# Shaping a minibinder against an HMA domain

The target is an HMA domain-containing protein from Pseudomonadota, possibly just one domain of it. Its site combines an arginine-bearing helix, a cysteine-containing loop and the alanine-rich end of another helix.

Target sequence: MVTLNVTGMTCDGCVRSVERIIKAQDPDAQVKVDLGSGRVEANTSAQPAALVEAIEAAGFGATPVA

Starting 89-residue minibinder: PMAREIIDAAIDMFLATMKVLVKKGVSKKDRRAVLELFNEGMAKAEKVDRDAEAAGIDPDEDPETARAVQKVVDKYGKKIAKLVARILQ

Modelled complex:
């Protein structure tokens, strides 16, 4: 389980964008995005640092939580 | 193509563009500016869907709604292309 705080998400298209980014790292990932809080939870074997890098590539901000 | 398929294709194109910008060494600040313009376009496209739903129209079954979404996507695609060209200049 990886939990991230993501900035720059303002619409449903952003949610879908972040989901696609995470699934590109791990196609088997289960992703839950809360647009209102910016919280992203992923059940994935991908490393948190790899997810952060990929999310930041698209212009979002990302910080791991715990 | 339905409005949602048009939006999904725009997301794919946006993500591909951002990968290119990373490879070219574009800063986080400039990538964020492109994201913000993309977000503006997406919000307007989603408003087209919401306005149709408020009028009792199913946006996934209405060609006029799909055309309106496509028009927004095309407008912002051009805006993004101009911004990217300026960044890479």
């Amino acid at each position: 389980m990886v939990t991230l705080n993501v900035t720059g998400m303002t619409c449903d298209g952003c949610v879908r964008s972040v989901e696609r980014i995470i699934k590109a790292q791990d196609p088997d990932a289960q992703v839950k995005v809360d647009l209102g809080s910016g919280r992203v939870e992923a059940n994935t074997s991908a490393q948190p640092a790899a997810l952060v890098e990929a999310i930041e590539a698209a212009g979002f901000g990302a910080t791991p939580v715990a | 193509p339905m409005a949602r398929e048009i939006i999904d294709a725009a997301i794919d194109m946006f993500l591909a563009t951002m990968k290119v910008l990373v490879k070219k060494g574009v800063s986080k600040k400039d990538r964020r500016a492109v994201l913000e313009l993309f977000n503006e376009g997406m919000a307007k496209a989603e408003k087209v869907d919401r306005d149709a739903e408020a009028a009792g129209i199913d946006p996934d079954e209405d060609p006029e709604t799909a055309r309106a979404v496509q028009k927004v996507v095309d407008k912002y695609g051009k805006k993004i292309a101009k911004l990217v060209a300026r960044i890479l200049q």

Every structure here is predicted, and every outcome is inferred from those predictions rather than measured. Each round mutates the template, the best binder so far. Target residues are called such; all others belong to the binder.

## The arginines and the loops

Problem: Binder D8 forms salt bridges with target R16 and R20, and R32 hydrogen-bonds to target G59's backbone. What do D8N and R32L do together?

Solution: The pair greatly underperforms in silico. N8 keeps only a hydrogen bond to target R20, and L32 merely grazes target G59. Either loss could be responsible.

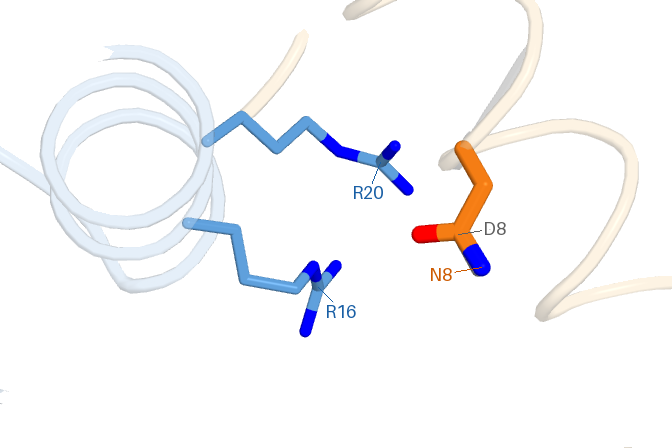
D8N beside target R16 and R20, with the old side chain gray, the new one orange and target residues blue. In every panel, a dashed line is a polar contact in that particular model; the description keeps to bonds found in a majority of the models.

Problem: N39 hydrogen-bonds to target T10 and the backbone of target G8. How does N39E fare?

Solution: It roughly matches the template and is not kept. E39 bonds to target T10 and packs against target C14, apparently an even trade.

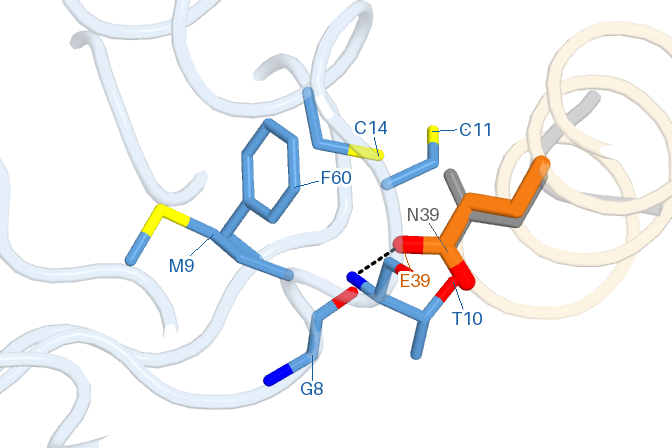
N39E near target G8, T10, C11 and C14.

Problem: What happens when R32, bonded to target G59's backbone, changes alone through R32S?

Solution: This variant underperforms in silico. Serine keeps the bond, but K28 trades its salt bridge with target E56 for other contacts, suggesting that the shorter side chain shifts this edge of the interface.

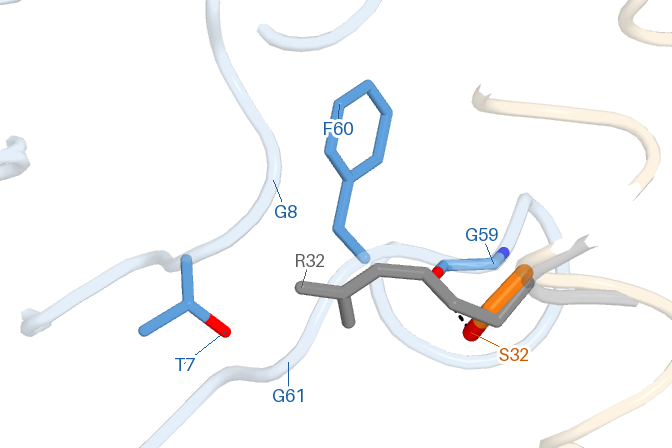
R32S near target T7, G59 and F60.

Problem: L15 rests on target R20 and I21, R32 bonds to target G59, and E46 to the backbone of target D12 and G13. What follows from L15R, R32H and E46L?

Solution: The trio underperforms badly in silico, and no reliable binding arrangement emerges. Placing arginine near target R20 may cause repulsion, though no mutation is isolated.

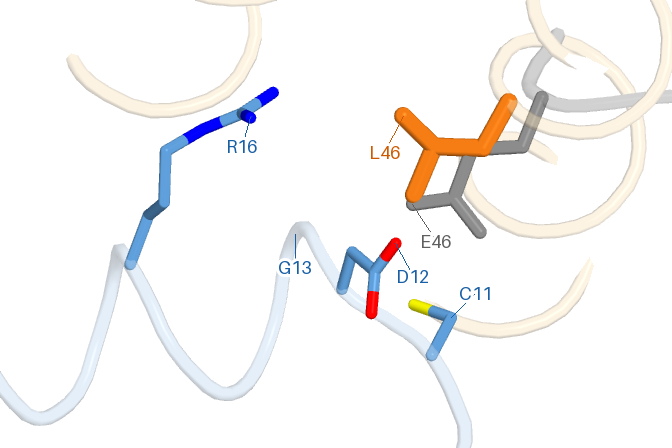
E46L, overlaid on the template's pose, near target D12 and G13.

Problem: L35 nestles against target G8, G59 and F60. What does L35Y do?

Solution: In silico, it underperforms by a wide margin. The binder cannot be placed with confidence, perhaps because tyrosine is too bulky so close to the target's backbone.

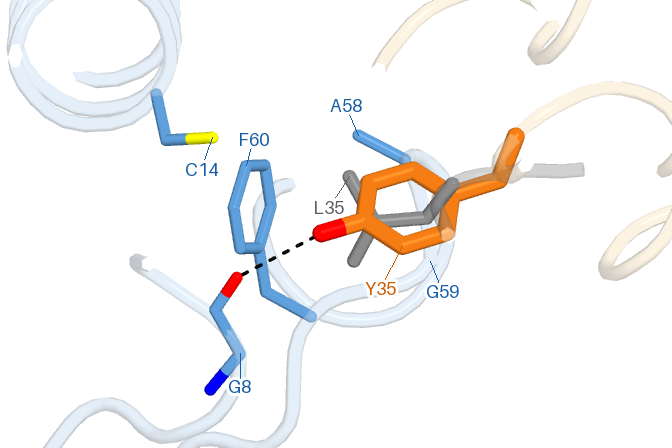
L35Y among target G8, G59 and F60.

Problem: K28 pairs with target E56, while E46 bonds to the target backbone beside like-charged target D12. How do K28R and E46Y compare?

Solution: They come out about level, so the template stays. R28 preserves the salt bridge, and Y46 lies against target D12 and G13. Relief from repulsion may offset the lost hydrogen bonds.

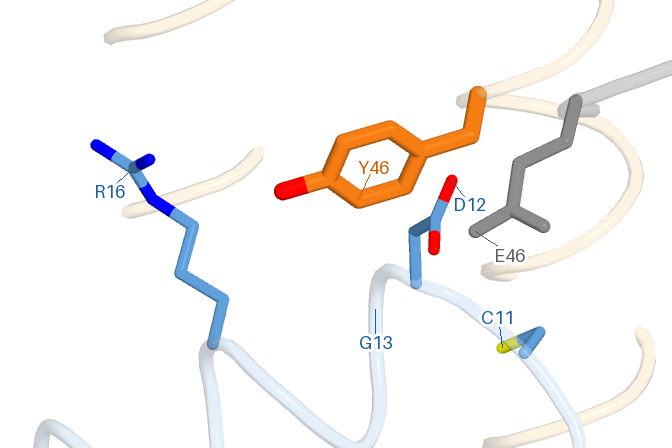
E46Y beside target D12 and G13.

Problem: What if L35, seated on target G8, G59 and F60, undergoes L35F?

Solution: Phenylalanine greatly underperforms in silico. It loses contact with target G8, and K28 and R31 both lose their bonds to target E56. With both aromatics faring poorly, ring shape is a likelier obstacle than tyrosine's hydroxyl.

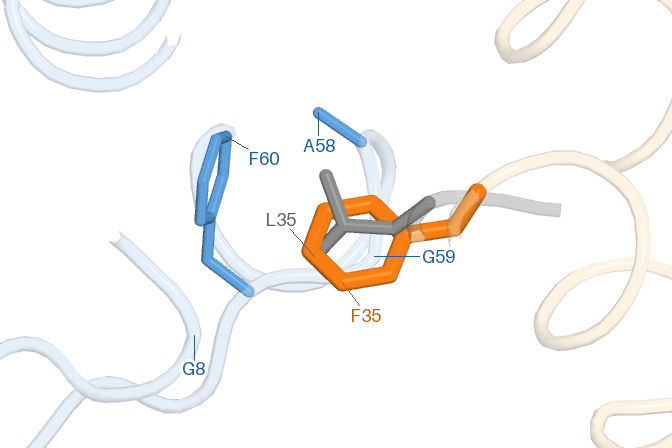
L35F among target G8, G59 and F60.

## The target's helices and adjoining backbone

Problem: D8 pairs with target R16 and R20, binder D12 pairs with target R20, and F14 brushes target A58. What comes of D8E, D12A and F14H?

Solution: The combination outperforms in silico and becomes the template. E8 keeps both salt bridges, A12 gives one up, and H14 hydrogen-bonds to target A58's backbone. That new bond plausibly helps, but credit cannot be divided.

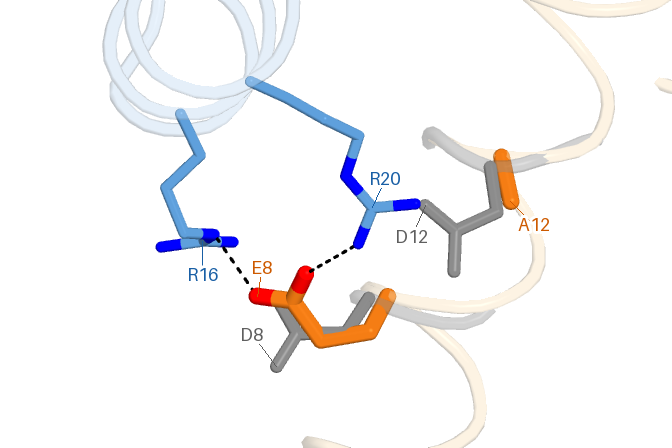
D8E and D12A facing target R16 and R20.

Problem: V22 leans on target A57, and R31 bonds to the backbone of target E56 and A57. How do V22I and R31Q perform?

Solution: They heavily underperform the new template in silico. I22 scarcely meets target A57, Q31 has no lasting contact, and K28 loses its salt bridge. Arginine's reach and charge probably suit the exposed carbonyls at this helix end.

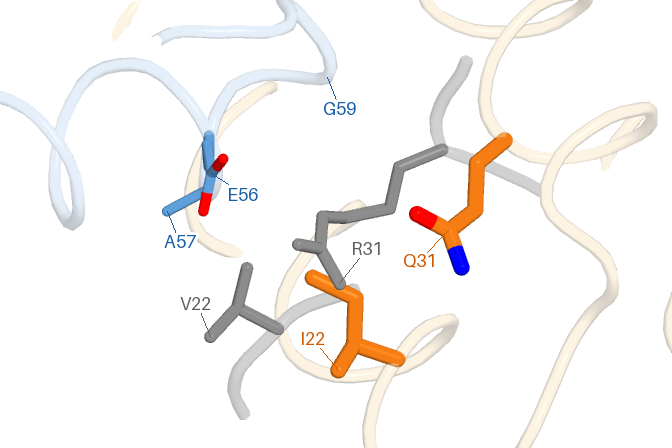
R31Q and V22I near target E56 and A57.

Problem: L35 contacts target G8, G59 and F60, whereas T65 and I80 in the binder's third helix make no consistent target contact. What about L35K, T65V and I80M?

Solution: This set underperforms sharply in silico. K35 still packs there and bonds to target G8's backbone, but H14 loses its bond to target A58, and R32 one to target T7. Partly burying a charge may be the cost.

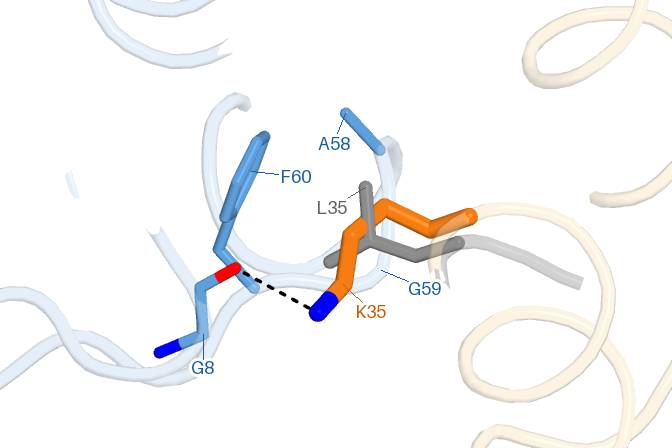
L35K among target G8, G59 and F60.

Problem: A12 hardly reaches target R20, while N39 bonds to target G8 and T10 and touches target C11. Where do A12D and N39A lead?

Solution: Together they outperform in silico, and both carry forward. Binder D12 regains its salt bridge with target R20, while A39 only skims the loop. The restored charge pair may outweigh the lost bonds, or a smaller residue may simply fit well.

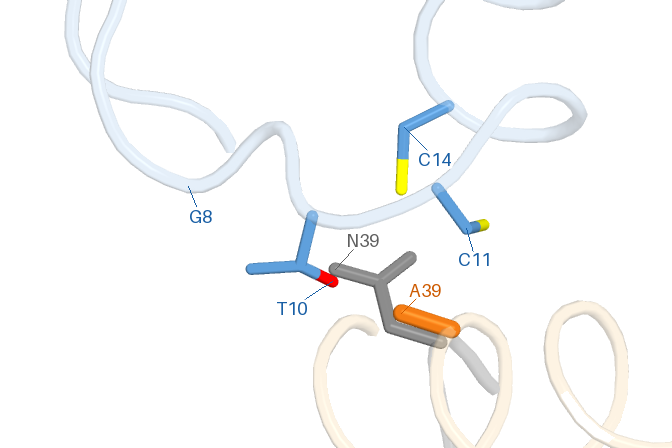
N39A near target G8, T10 and C11.

Problem: M18 lies against target A58, and R32 now bonds to target T7 and G59. What is the effect of M18W with R32S?

Solution: The variant underperforms severely in silico, with no dependable docking. R32S was already unfavorable alone, and tryptophan may add crowding.

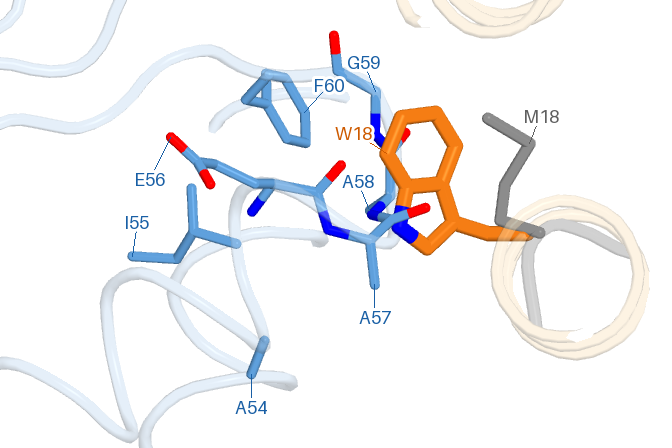
M18W, overlaid on the template's pose, near target A57, A58 and G59.

## Along the arginine-bearing helix and its neighbors

Problem: I11 sits against target R16, S17 and R20, and F38 lightly contacts target G13 and S17. How do I11M and F38N fare?

Solution: In silico they greatly underperform, leaving the binder's placement uncertain. Losing isoleucine's compact shape or phenylalanine's hydrophobic bulk could disturb packing.

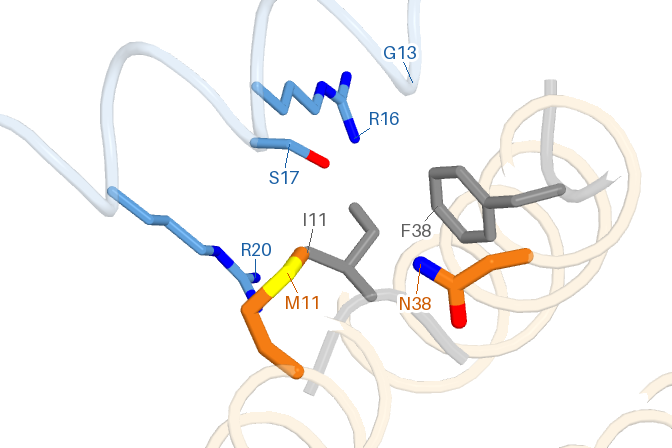
I11M and F38N near target G13, R16, S17 and R20.

Problem: I7 grazes target R16, A43 grazes target C11, and E46 bonds to target D12 and G13. What do I7D, A43W and E46Y bring?

Solution: They underperform by a large margin in silico. D7 gains a salt bridge with target R16 and W43 packs against target C11, but Y46 loses the backbone bonds. Since E46Y was tolerated alongside K28R, the contacts do not clearly explain this result.

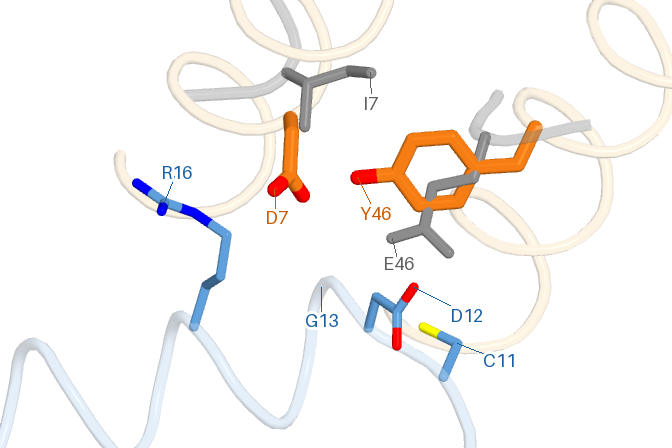
E46Y and I7D near target D12, G13 and R16.

Problem: H14 hydrogen-bonds to target A58's backbone. What does H14R change?

Solution: Arginine drastically underperforms histidine in silico. No trustworthy complex is predicted, suggesting that a long, charged side chain fits poorly here.

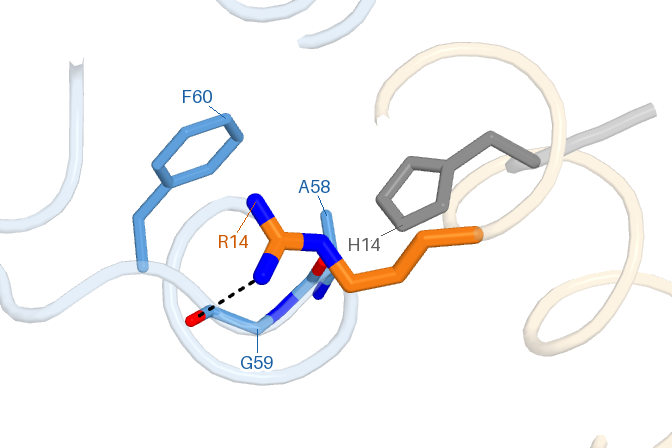
H14R near target A58, G59 and F60.

Problem: E8 pairs with target R16 and R20, R32 bonds to target T7 and G59, and A39 skims target T10, C11 and C14. How does a round of E8D, R32M and A39T turn out?

Solution: It strongly underperforms in silico. D8 retains both salt bridges and T39 meets target C14, but M32 makes no hydrogen bonds and L35 slips off target G8. Losing R32 is a plausible contributor, given R32S.

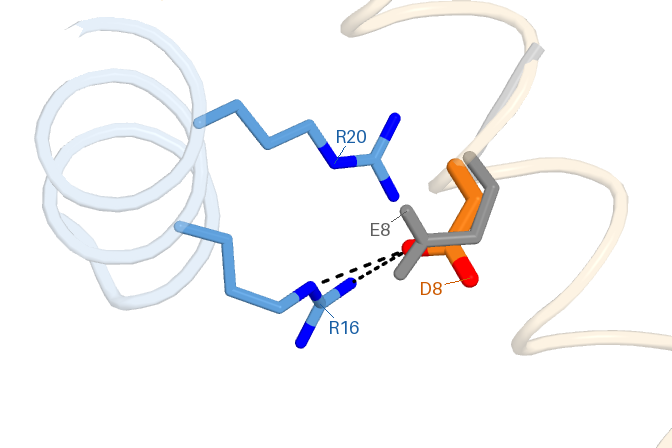
E8D facing target R16 and R20.

Problem: I7 makes only glancing contact with target R16. What happens with I7H?

Solution: It outperforms the template in silico and replaces it. H7 still only brushes target R16, while E46 gains packing against target C11. These contacts offer little explanation.

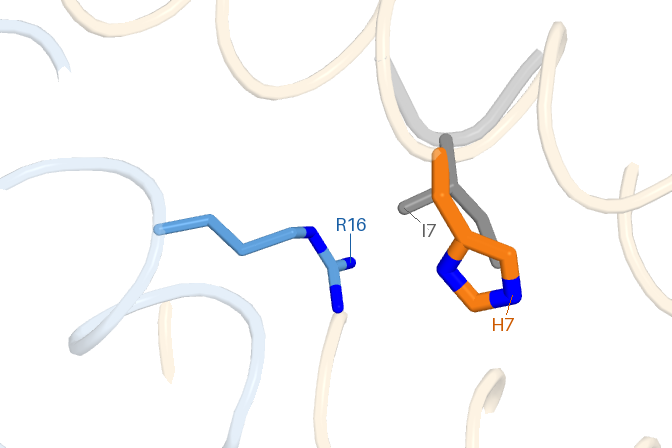
I7H beside target R16.

## The whole interface

The best design carries I7H, D8E, F14H and N39A, and far outperforms the start in silico, with a confidently predicted interface.

Final sequence: PMAREIHEAAIDMHLATMKVLVKKGVSKKDRRAVLELFAEGMAKAEKVDRDAEAAGIDPDEDPETARAVQKVVDKYGKKIAKLVARILQ

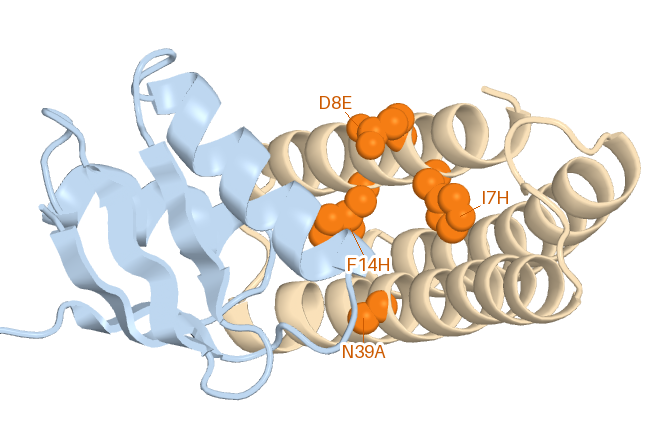
The final complex, with the target pale blue, the binder pale orange and side chains that differ from the start as orange spheres.

On the binder's first helix, the predictions favor acidic residues at 8, facing target R16 and R20, and at 12, facing target R20. Hydrophobic I11, L15, M18 and V22 provide packing. Histidine is preferred over isoleucine at 7 and over arginine at 14, where it bonds to target A58's backbone.

On the second helix, they favor a positive residue at 28 for target E56, arginines at 31 and 32 for backbone hydrogen bonds, and leucine at 35 against target G8, G59 and F60. Alanine suffices at 39, and E46 bonds to the backbone of target D12 and G13.

The clearest things to avoid, judging from single mutations, are aromatics at 35, arginine at 14 and serine at 32. Lysine at 35, glutamine at 31 and tryptophan at 18 or 43 are also suspect, though each appears only alongside other mutations.